The target is a bacterial ParB/Sulfiredoxin domain-containing protein.

Target sequence: MPVIDLAWHLDLPFWANGGKPFKVRPSAVAADRSRYPAQWERTMAADLRFALHARTRSTGQVVILDGIHRLLKASILGWPTVNVRLLTEADLDDIAIAAPR

Starting antibody Fv, numbered sequentially along each chain: VH: QVQLQETGGGLVQPGGSMKISCVTSGFSFGLFNSSWVRQSPGKGLEWVAEIKTKSEDYTTYYAPSVKGRFTVSRDDSQNMVYLQMNNLRAEDTGIYYCAQNFHLRYFMEYWGQGTTVTVSS VL: DIVLTQTPLTLPVSPGQRATISCRASQSLLDGGLNDLNWYQQKPGQPPKLLVHAGTLLASGVPARFSGSGSGTDFTLTIHPVEPEDFATYYCQQYSKGLWTFGGGTKLEIK

Predicted structure:
Amino acid sequence: MPVIDLAWHLDLPFWANGGKPFKVRPSAVAADRSRYPAQWERTMAADLRFALHARTRSTGQVVILDGIHRLLKASILGWPTVNVRLLTEADLDDIAIAAPR
Amino acid sequence: QVQLQETGGGLVQPGGSMKISCVTSGFSFGLFNSSWVRQSPGKGLEWVAEIKTKSEDYTTYYAPSVKGRFTVSRDDSQNMVYLQMNNLRAEDTGIYYCAQNFHLRYFMEYWGQGTTVTVSS
Amino acid sequence: DIVLTQTPLTLPVSPGQRATISCRASQSLLDGGLNDLNWYQQKPGQPPKLLVHAGTLLASGVPARFSGSGSGTDFTLTIHPVEPEDFATYYCQQYSKGLWTFGGGTKLEIK
Repeated sequence: MPVIDLAWHLDLPFWANGGKPFKVRPSAVAADRSRYPAQWERTMAADLRFALHARTRSTGQVVILDGIHRLLKASILGWPTVNVRLLTEADLDDIAIAAPR
Repeated sequence: QVQLQETGGGLVQPGGSMKISCVTSGFSFGLFNSSWVRQSPGKGLEWVAEIKTKSEDYTTYYAPSVKGRFTVSRDDSQNMVYLQMNNLRAEDTGIYYCAQNFHLRYFMEYWGQGTTVTVSS
Repeated sequence: DIVLTQTPLTLPVSPGQRATISCRASQSLLDGGLNDLNWYQQKPGQPPKLLVHAGTLLASGVPARFSGSGSGTDFTLTIHPVEPEDFATYYCQQYSKGLWTFGGGTKLEIK
């Protein structure tokens, strides 16, 4: 799946700041790596061999449920595509969803 | 198909003003930072100005050689980037390229064919 | 501000040989384990074309005879073997804190 088609996730305030959730955009971490060293280290440590987990909305839009650090790393490294695994409703019942808006 | 076209170049007198434009299509322009890069025989490639995406508050940056004289702007609804050039000098003469980088990638991926600006008496 | 110094200014080589082009930065370009240093090829009448980014990563569709190496302040673009279509001007470029800088260029010429 093209990285550009998923990139809107990277501009949402997904990550915590000072213990408060949903404050930091992944794009802000890439823009100022020294300001967010823990998120940057996790990004660079991400293993791109593993597919991102996603669901499809009724509109057909693909929403990432897990793998935002992998998506950010792939974006920074210039990857044209990433592997995405679409989860079933049964899979979603077993997972607490902290999905981006 | 990705397309970039610069327009608005031409001849201008020293101290004059000119506005050049770049129209884009075939990619998600709103996800790209836009730069102007100029080239002259005496200087090679010189980055001039950049405007960031909406997610970075449309922040602008300028090379020291043009700061205070040039203004970069964009219209995401029209897929356009602009460069307003004031108080032009002979050293501003060159080919002006529109260059695009995806806002998380620090390399210029898409380039136009350029428009020539000539500053001469 | 960061200055990029390319050497040599002109590099005569024969097809089939190795070409080595240097770019030196006035400050380290290493930031969070990555070097924001790019290499471009430019032929007359054309815009620049990306070859290498992050110091060492080959851009999509670029032939494997191109490679980037180095870290921090000293970077090298290597072409081996040189092909007839590779005679062009090569620029290094850096990004840091909102500012882009190009090197002065190296013209690869037939020997």

All structures here come from models and all effects on binding are predicted from them, so nothing has been measured.

## VH H103→Y

What happens when tyrosine replaces VH H103 in CDR-H3? The variant comes out ahead of the starting design in the prediction. Histidine hydrogen-bonds to target D11; tyrosine does too, and also rests against target D11 and S27. The larger ring probably adds a snug fit without sacrificing the polar contact. This variant becomes the reference, the design that the next mutation is made in and compared with.

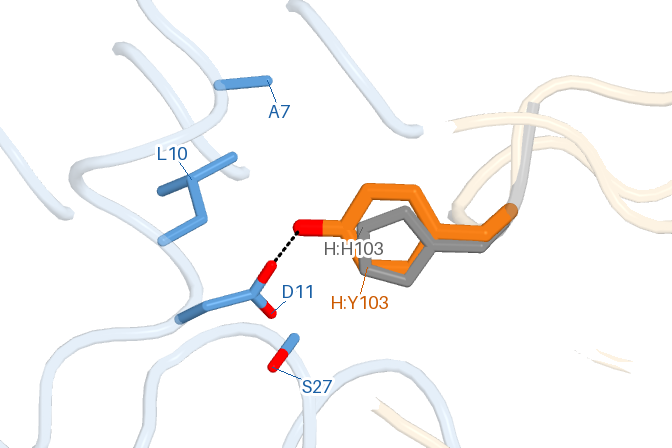
VH H103→Y beside target A7, L10, D11 and S27, with the old side chain gray, the new one orange and the target's residues blue. These views use one predicted model apiece and draw its polar contacts as dashes; only those that persist from model to model count as bonds in the text.

## VH L31→Y

How does tyrosine fare in place of VH L31, in CDR-H1? It is expected to help. Leucine only grazes target I4 and A7, whereas tyrosine lies against A7 and hydrogen-bonds to the backbone of target W8. Its reach and hydroxyl seem to suit this helix, although VH L104 loses contact with target S75. VH Y31 joins the reference.

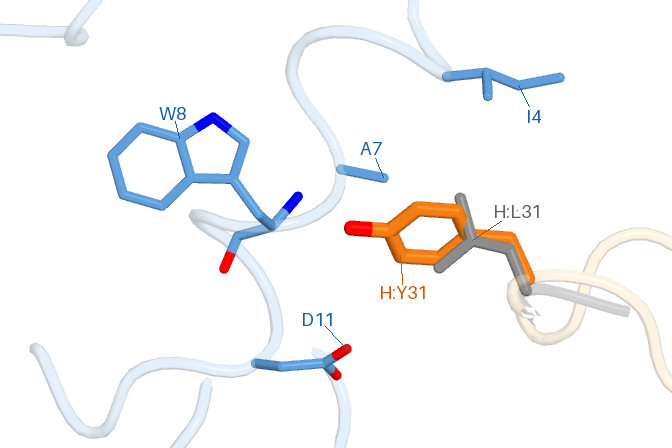
VH L31→Y near target I4, A7, W8 and D11.

## VH Y31→N

Can asparagine stand in for that tyrosine? VH Y31→N is a poorer predicted binder. The contacts with target A7 and W8 disappear, leaving a faint touch on target I4, and VH Y103 loses target S27. Asparagine can form hydrogen bonds but is probably too short to make this one. Tyrosine stays.

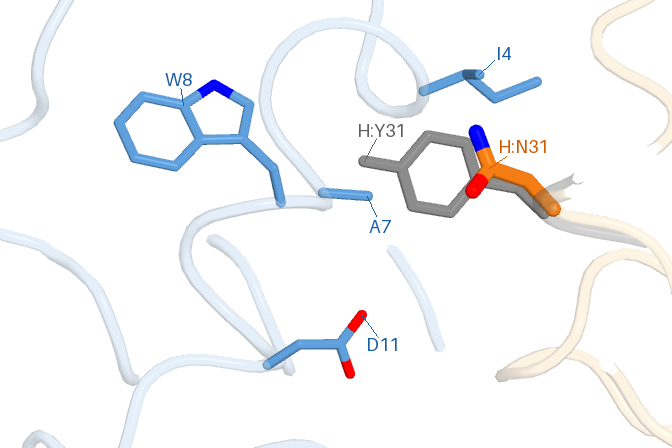
VH Y31→N near target I4, A7, W8 and D11.

## VH Y103→R

Given the nearby acidic target D11, what does VH Y103→R do? It comes out behind in the prediction. Arginine forms a salt bridge with D11 and a hydrogen bond to the target A7 backbone, but gives up the ring's fit against D11 and target S27. VH Y31 also slips off A7. Charge pairing apparently does not repay the lost packing, and the reference keeps tyrosine.

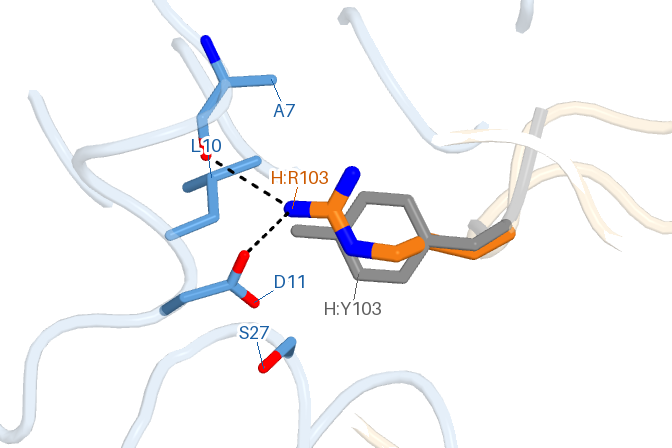
VH Y103→R near target A7, L10, D11 and S27.

## VL L34→V

What follows from shortening VL L34, in CDR-L1, to valine? The prediction puts this variant far behind. Leucine nestles against target R33, W40 and M44, while valine reaches only M44. Both are hydrophobic, so the likely problem is a patch left uncovered by the shorter side chain. Leucine is retained.

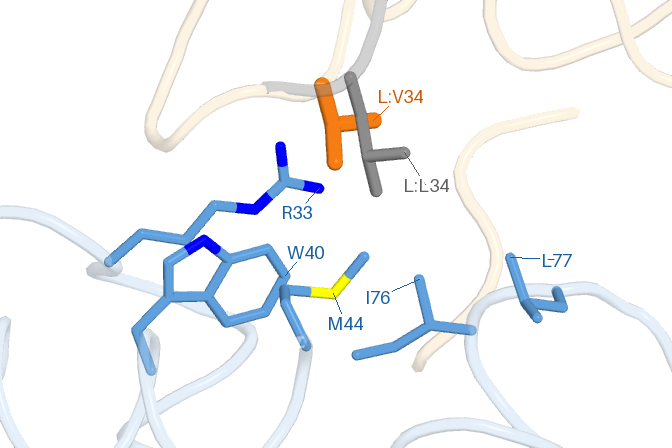
VL L34→V near target R33, W40, M44, I76 and L77.

## VL T56→S

Does VL T56→S in CDR-L2 matter? Predicted binding is about the same. Neither residue holds a steady contact with the target, so the missing methyl group presumably has little to affect. The reference is unchanged.

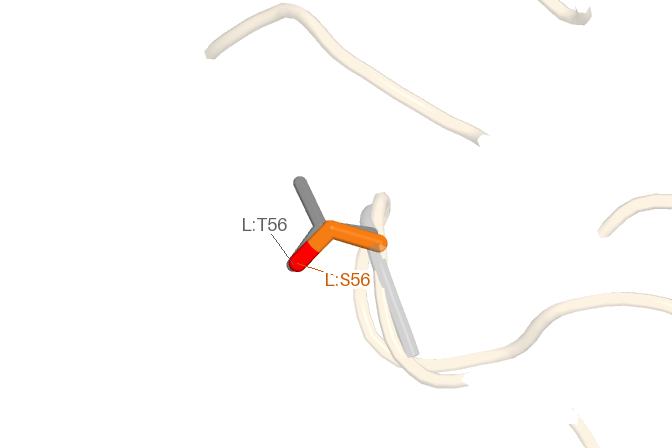
VL T56→S, with no target residue close enough to draw.

## VL L57→D

What about a negative charge next door, through VL L57→D? The variant comes out level in the prediction. Leucine and aspartate alike merely brush target L77, which suggests a position too peripheral for charge to count. VH S28 and Y31 pick up contact with target I4, to no evident benefit. The mutation is not kept.

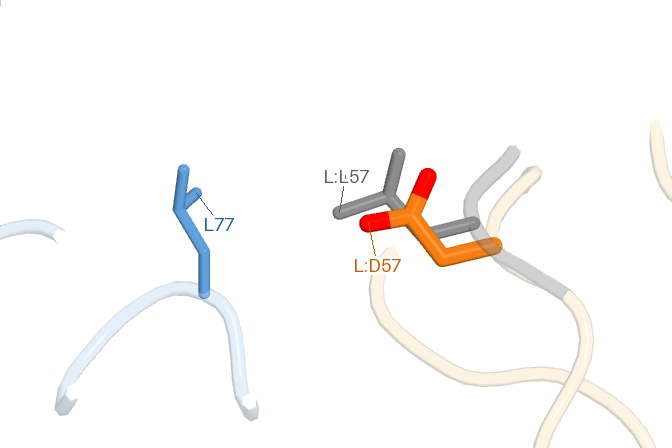
VL L57→D near target L77.

## VH L104→R

How does arginine do in place of VH L104, in CDR-H3? It is expected to hurt badly. Leucine sits against target L10 and S27; arginine loses both and meets target A30 instead. A long, charged side chain is probably ill suited to this largely nonpolar spot, where it finds no acidic partner. Leucine remains.

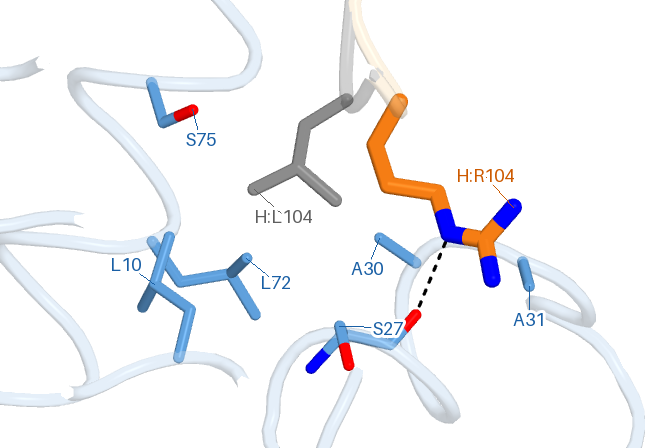
VH L104→R near target L10, S27, A30, A31, L72 and S75.

## VH Y31→S

Is a hydroxyl without the ring enough, as in VH Y31→S? The result is a poorer predicted binder. Tyrosine's contacts with target A7 and the W8 backbone vanish, and serine makes no lasting ones, though VH L104 regains target S75. Together with leucine and asparagine, this suggests that the position needs tyrosine's reach, and the reference keeps it.

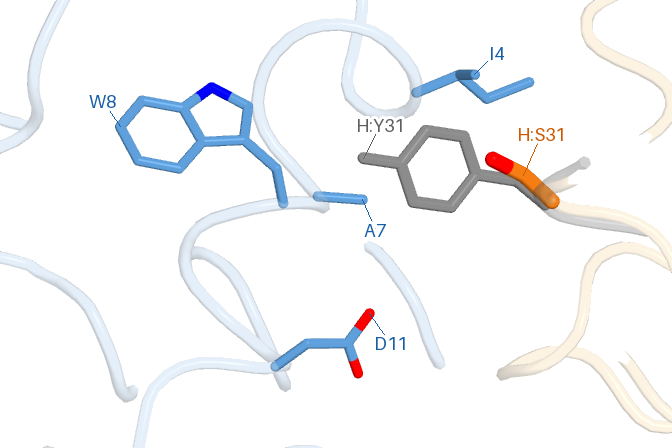
VH Y31→S near target I4, A7, W8 and D11.

## VH Y106→R

What does VH Y106→R do in CDR-H3, close to the positively charged target R33? It is expected to help. Tyrosine only skims target A30, A31 and R33. Arginine hydrogen-bonds to the backbone of A30 and A31 and lies along R33. Backbone carbonyls are good acceptors for arginine, and these bonds plausibly outweigh the repulsion between like charges.

Elsewhere, VH S28 and Y31 gain contact with target I4, and VH F102 with target V3, which may also contribute. The reference now includes VH R106.

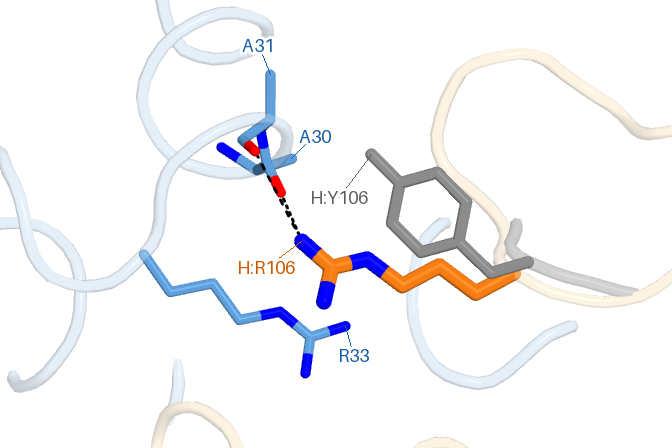
VH Y106→R near target A30, A31 and R33.

## VL G32→S

What comes of adding a small side chain in CDR-L1 with VL G32→S? The prediction hardly moves. Serine keeps glycine's backbone hydrogen bond to target W40 and adds contact with target R33 and W40. The added touch seems to be worth little, and glycine stays.

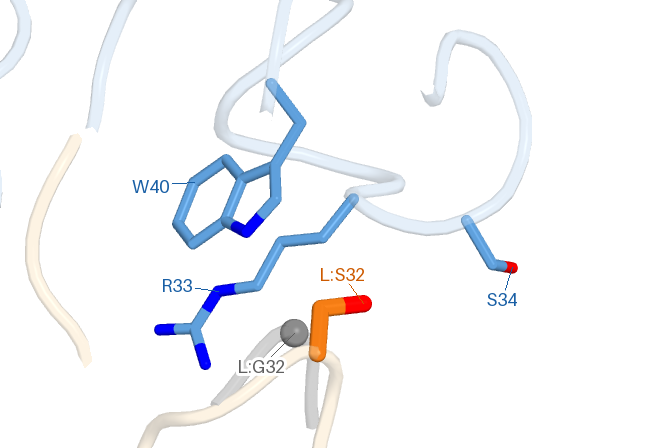
VL G32→S near target R33, S34 and W40.

## VH S28→K

How does VH S28→K in CDR-H1 compare? It is an equally good predicted binder, or near enough. Lysine retains serine's contact with target I4 and adds a salt bridge to target D5. If that pair is exposed, competition from water could cancel its benefit. The reference keeps serine.

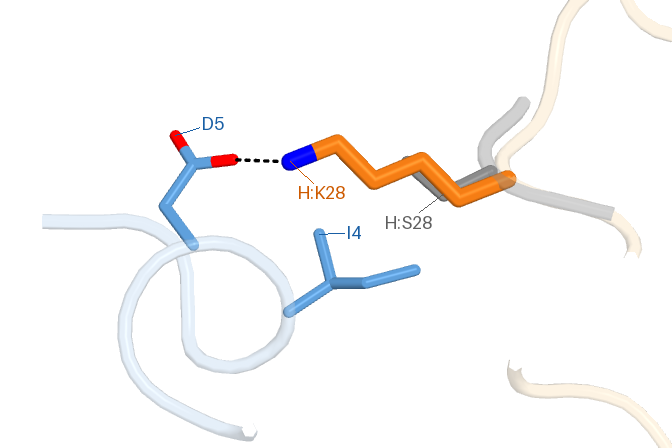
VH S28→K near target I4 and D5.

## VH Y103→I

Will a purely hydrophobic residue serve, as in VH Y103→I? This mutation is expected to hurt. Isoleucine cannot make tyrosine's hydrogen bond to target D11 and scarcely reaches target S27, while VH S28 and Y31 lose target I4. Since histidine and arginine also trail tyrosine, the site appears to favor a broad ring combined with a hydrogen-bond donor. Tyrosine is kept.

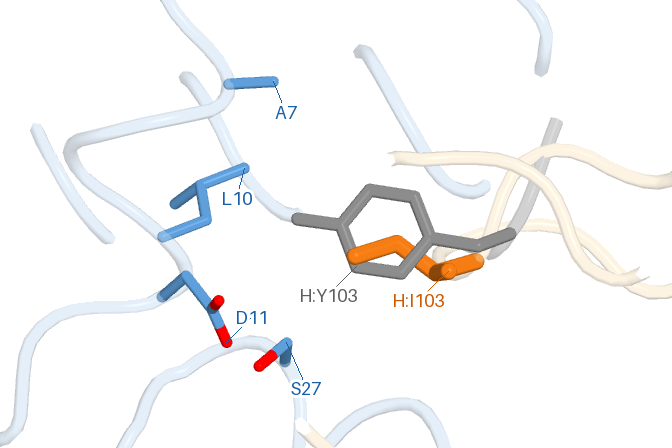
VH Y103→I near target A7, L10, D11 and S27.

## VH F32→L

What is the effect of VH F32→L in CDR-H1? The prediction shows no clear difference. Phenylalanine touches target I4, while leucine has no steady contact. VH F27 takes up I4 and VH S55 hydrogen-bonds to target D11, but VH L104 loses target L72 and S75, and VH F107 loses target G78. These shifts may offset one another. Phenylalanine stays.

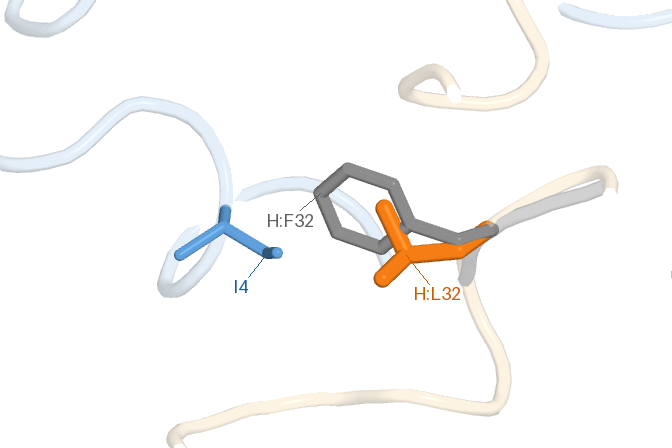
VH F32→L near target I4.

## VL D31→E

Does lengthening this CDR-L1 acid, VL D31→E, change anything? Predicted binding holds about steady. Both residues lean on target R33 and hydrogen-bond to it through their own backbone, an arrangement that probably depends little on side-chain length. The reference keeps aspartate.

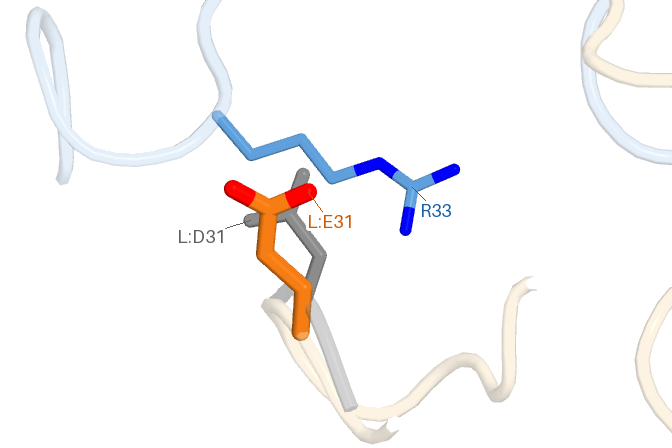
VL D31→E near target R33.

## VL G32→W

What happens with the much bulkier VL G32→W? It comes out roughly even in the prediction. The backbone bond to target W40 persists, tryptophan spreads over target R33, S34, P37 and W40, and VL D31 gains a salt bridge with R33. The contacts do not explain why this brings no gain. Glycine is retained.

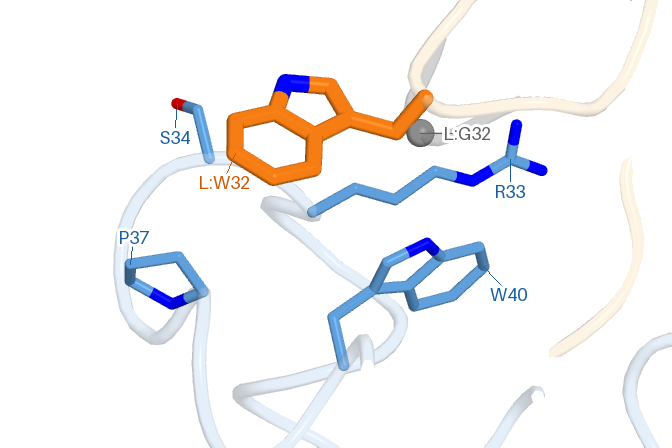
VL G32→W near target R33, S34, P37 and W40.

## VH S55→A

Does the hydroxyl matter in CDR-H2, where VH S55→A removes it? The mutation is expected to be neutral. Serine's hydrogen bond to target R25 uses the antibody backbone, and alanine makes it too, which likely explains the tolerance. The reference is unchanged.

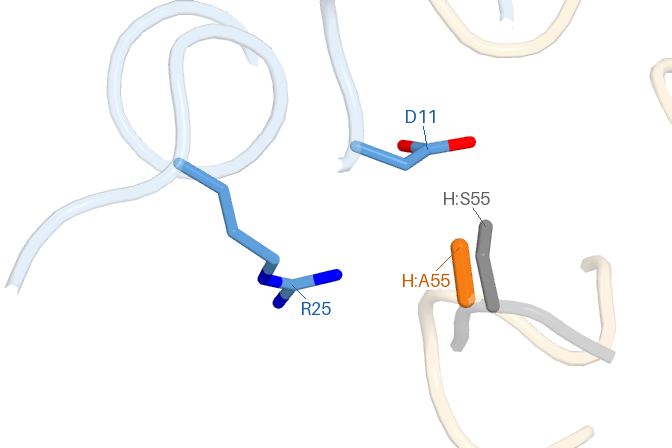
VH S55→A near target D11 and R25.

## VL L34→W

How does a larger hydrophobic residue fare, with VL L34→W? It is a poorer predicted binder. Tryptophan keeps target W40 and M44 and reaches target L77, but loses target R33, and VH F102 loses target V3. Valine also lost R33, so leucine's particular shape seems to matter more than bulk. Leucine stays.

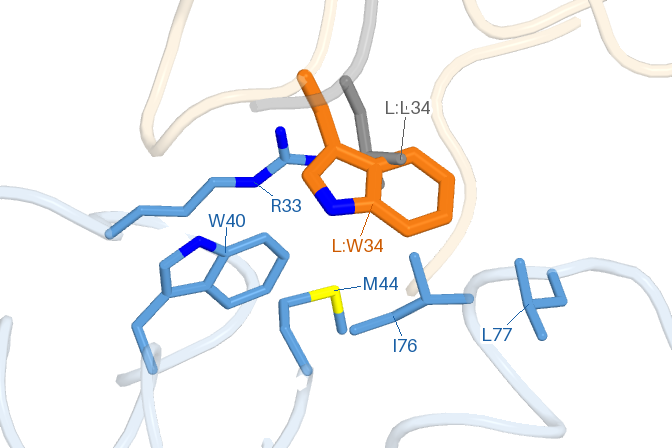
VL L34→W near target R33, W40, M44, I76 and L77.

## What this target favors

The best design carries VH L31→Y, H103→Y and Y106→R. It comes out far ahead of the start in the prediction, and its interface is modelled with confidence.

Final sequence: VH: QVQLQETGGGLVQPGGSMKISCVTSGFSFGYFNSSWVRQSPGKGLEWVAEIKTKSEDYTTYYAPSVKGRFTVSRDDSQNMVYLQMNNLRAEDTGIYYCAQNFYLRRFMEYWGQGTTVTVSS VL: DIVLTQTPLTLPVSPGQRATISCRASQSLLDGGLNDLNWYQQKPGQPPKLLVHAGTLLASGVPARFSGSGSGTDFTLTIHPVEPEDFATYYCQQYSKGLWTFGGGTKLEIK

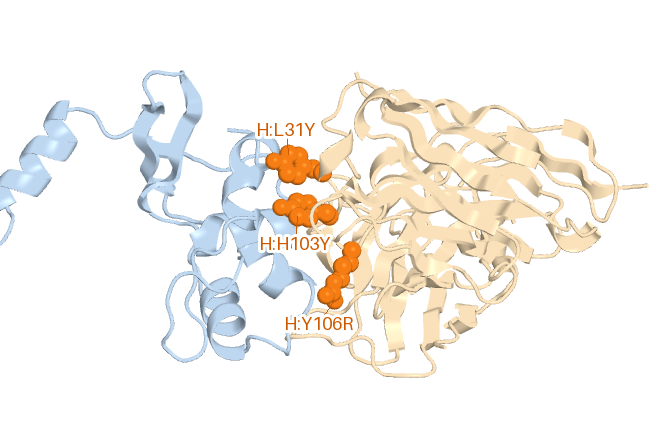
The whole final complex, with the target pale blue, the binder pale orange and side chains that differ from the start as orange spheres.

The predictions favor leucine at VH 104, against target L10, S27, L72 and S75, and at VL 34, against target R33, W40 and M44. They prefer tyrosine at VH 31, along target I4 and A7, and at VH 103, where it both covers and hydrogen-bonds to target D11. At VH 106 they favor arginine, which bonds to the target backbone at A30 and A31. VH F102 and R105 and VL D36 and H53 also contact the target, but were never varied.

The largest predicted losses come from arginine at VH 104 and valine at VL 34. Tryptophan at VL 34, small polar residues at VH 31, and arginine or isoleucine at VH 103 are also disfavored. The mutations tried at VH 28, 32 and 55 and at VL 31, 32, 56 and 57 make little difference. Overall, the predictions reward side chains that fit the surface closely, while an extra salt bridge or more contact does not by itself improve a design.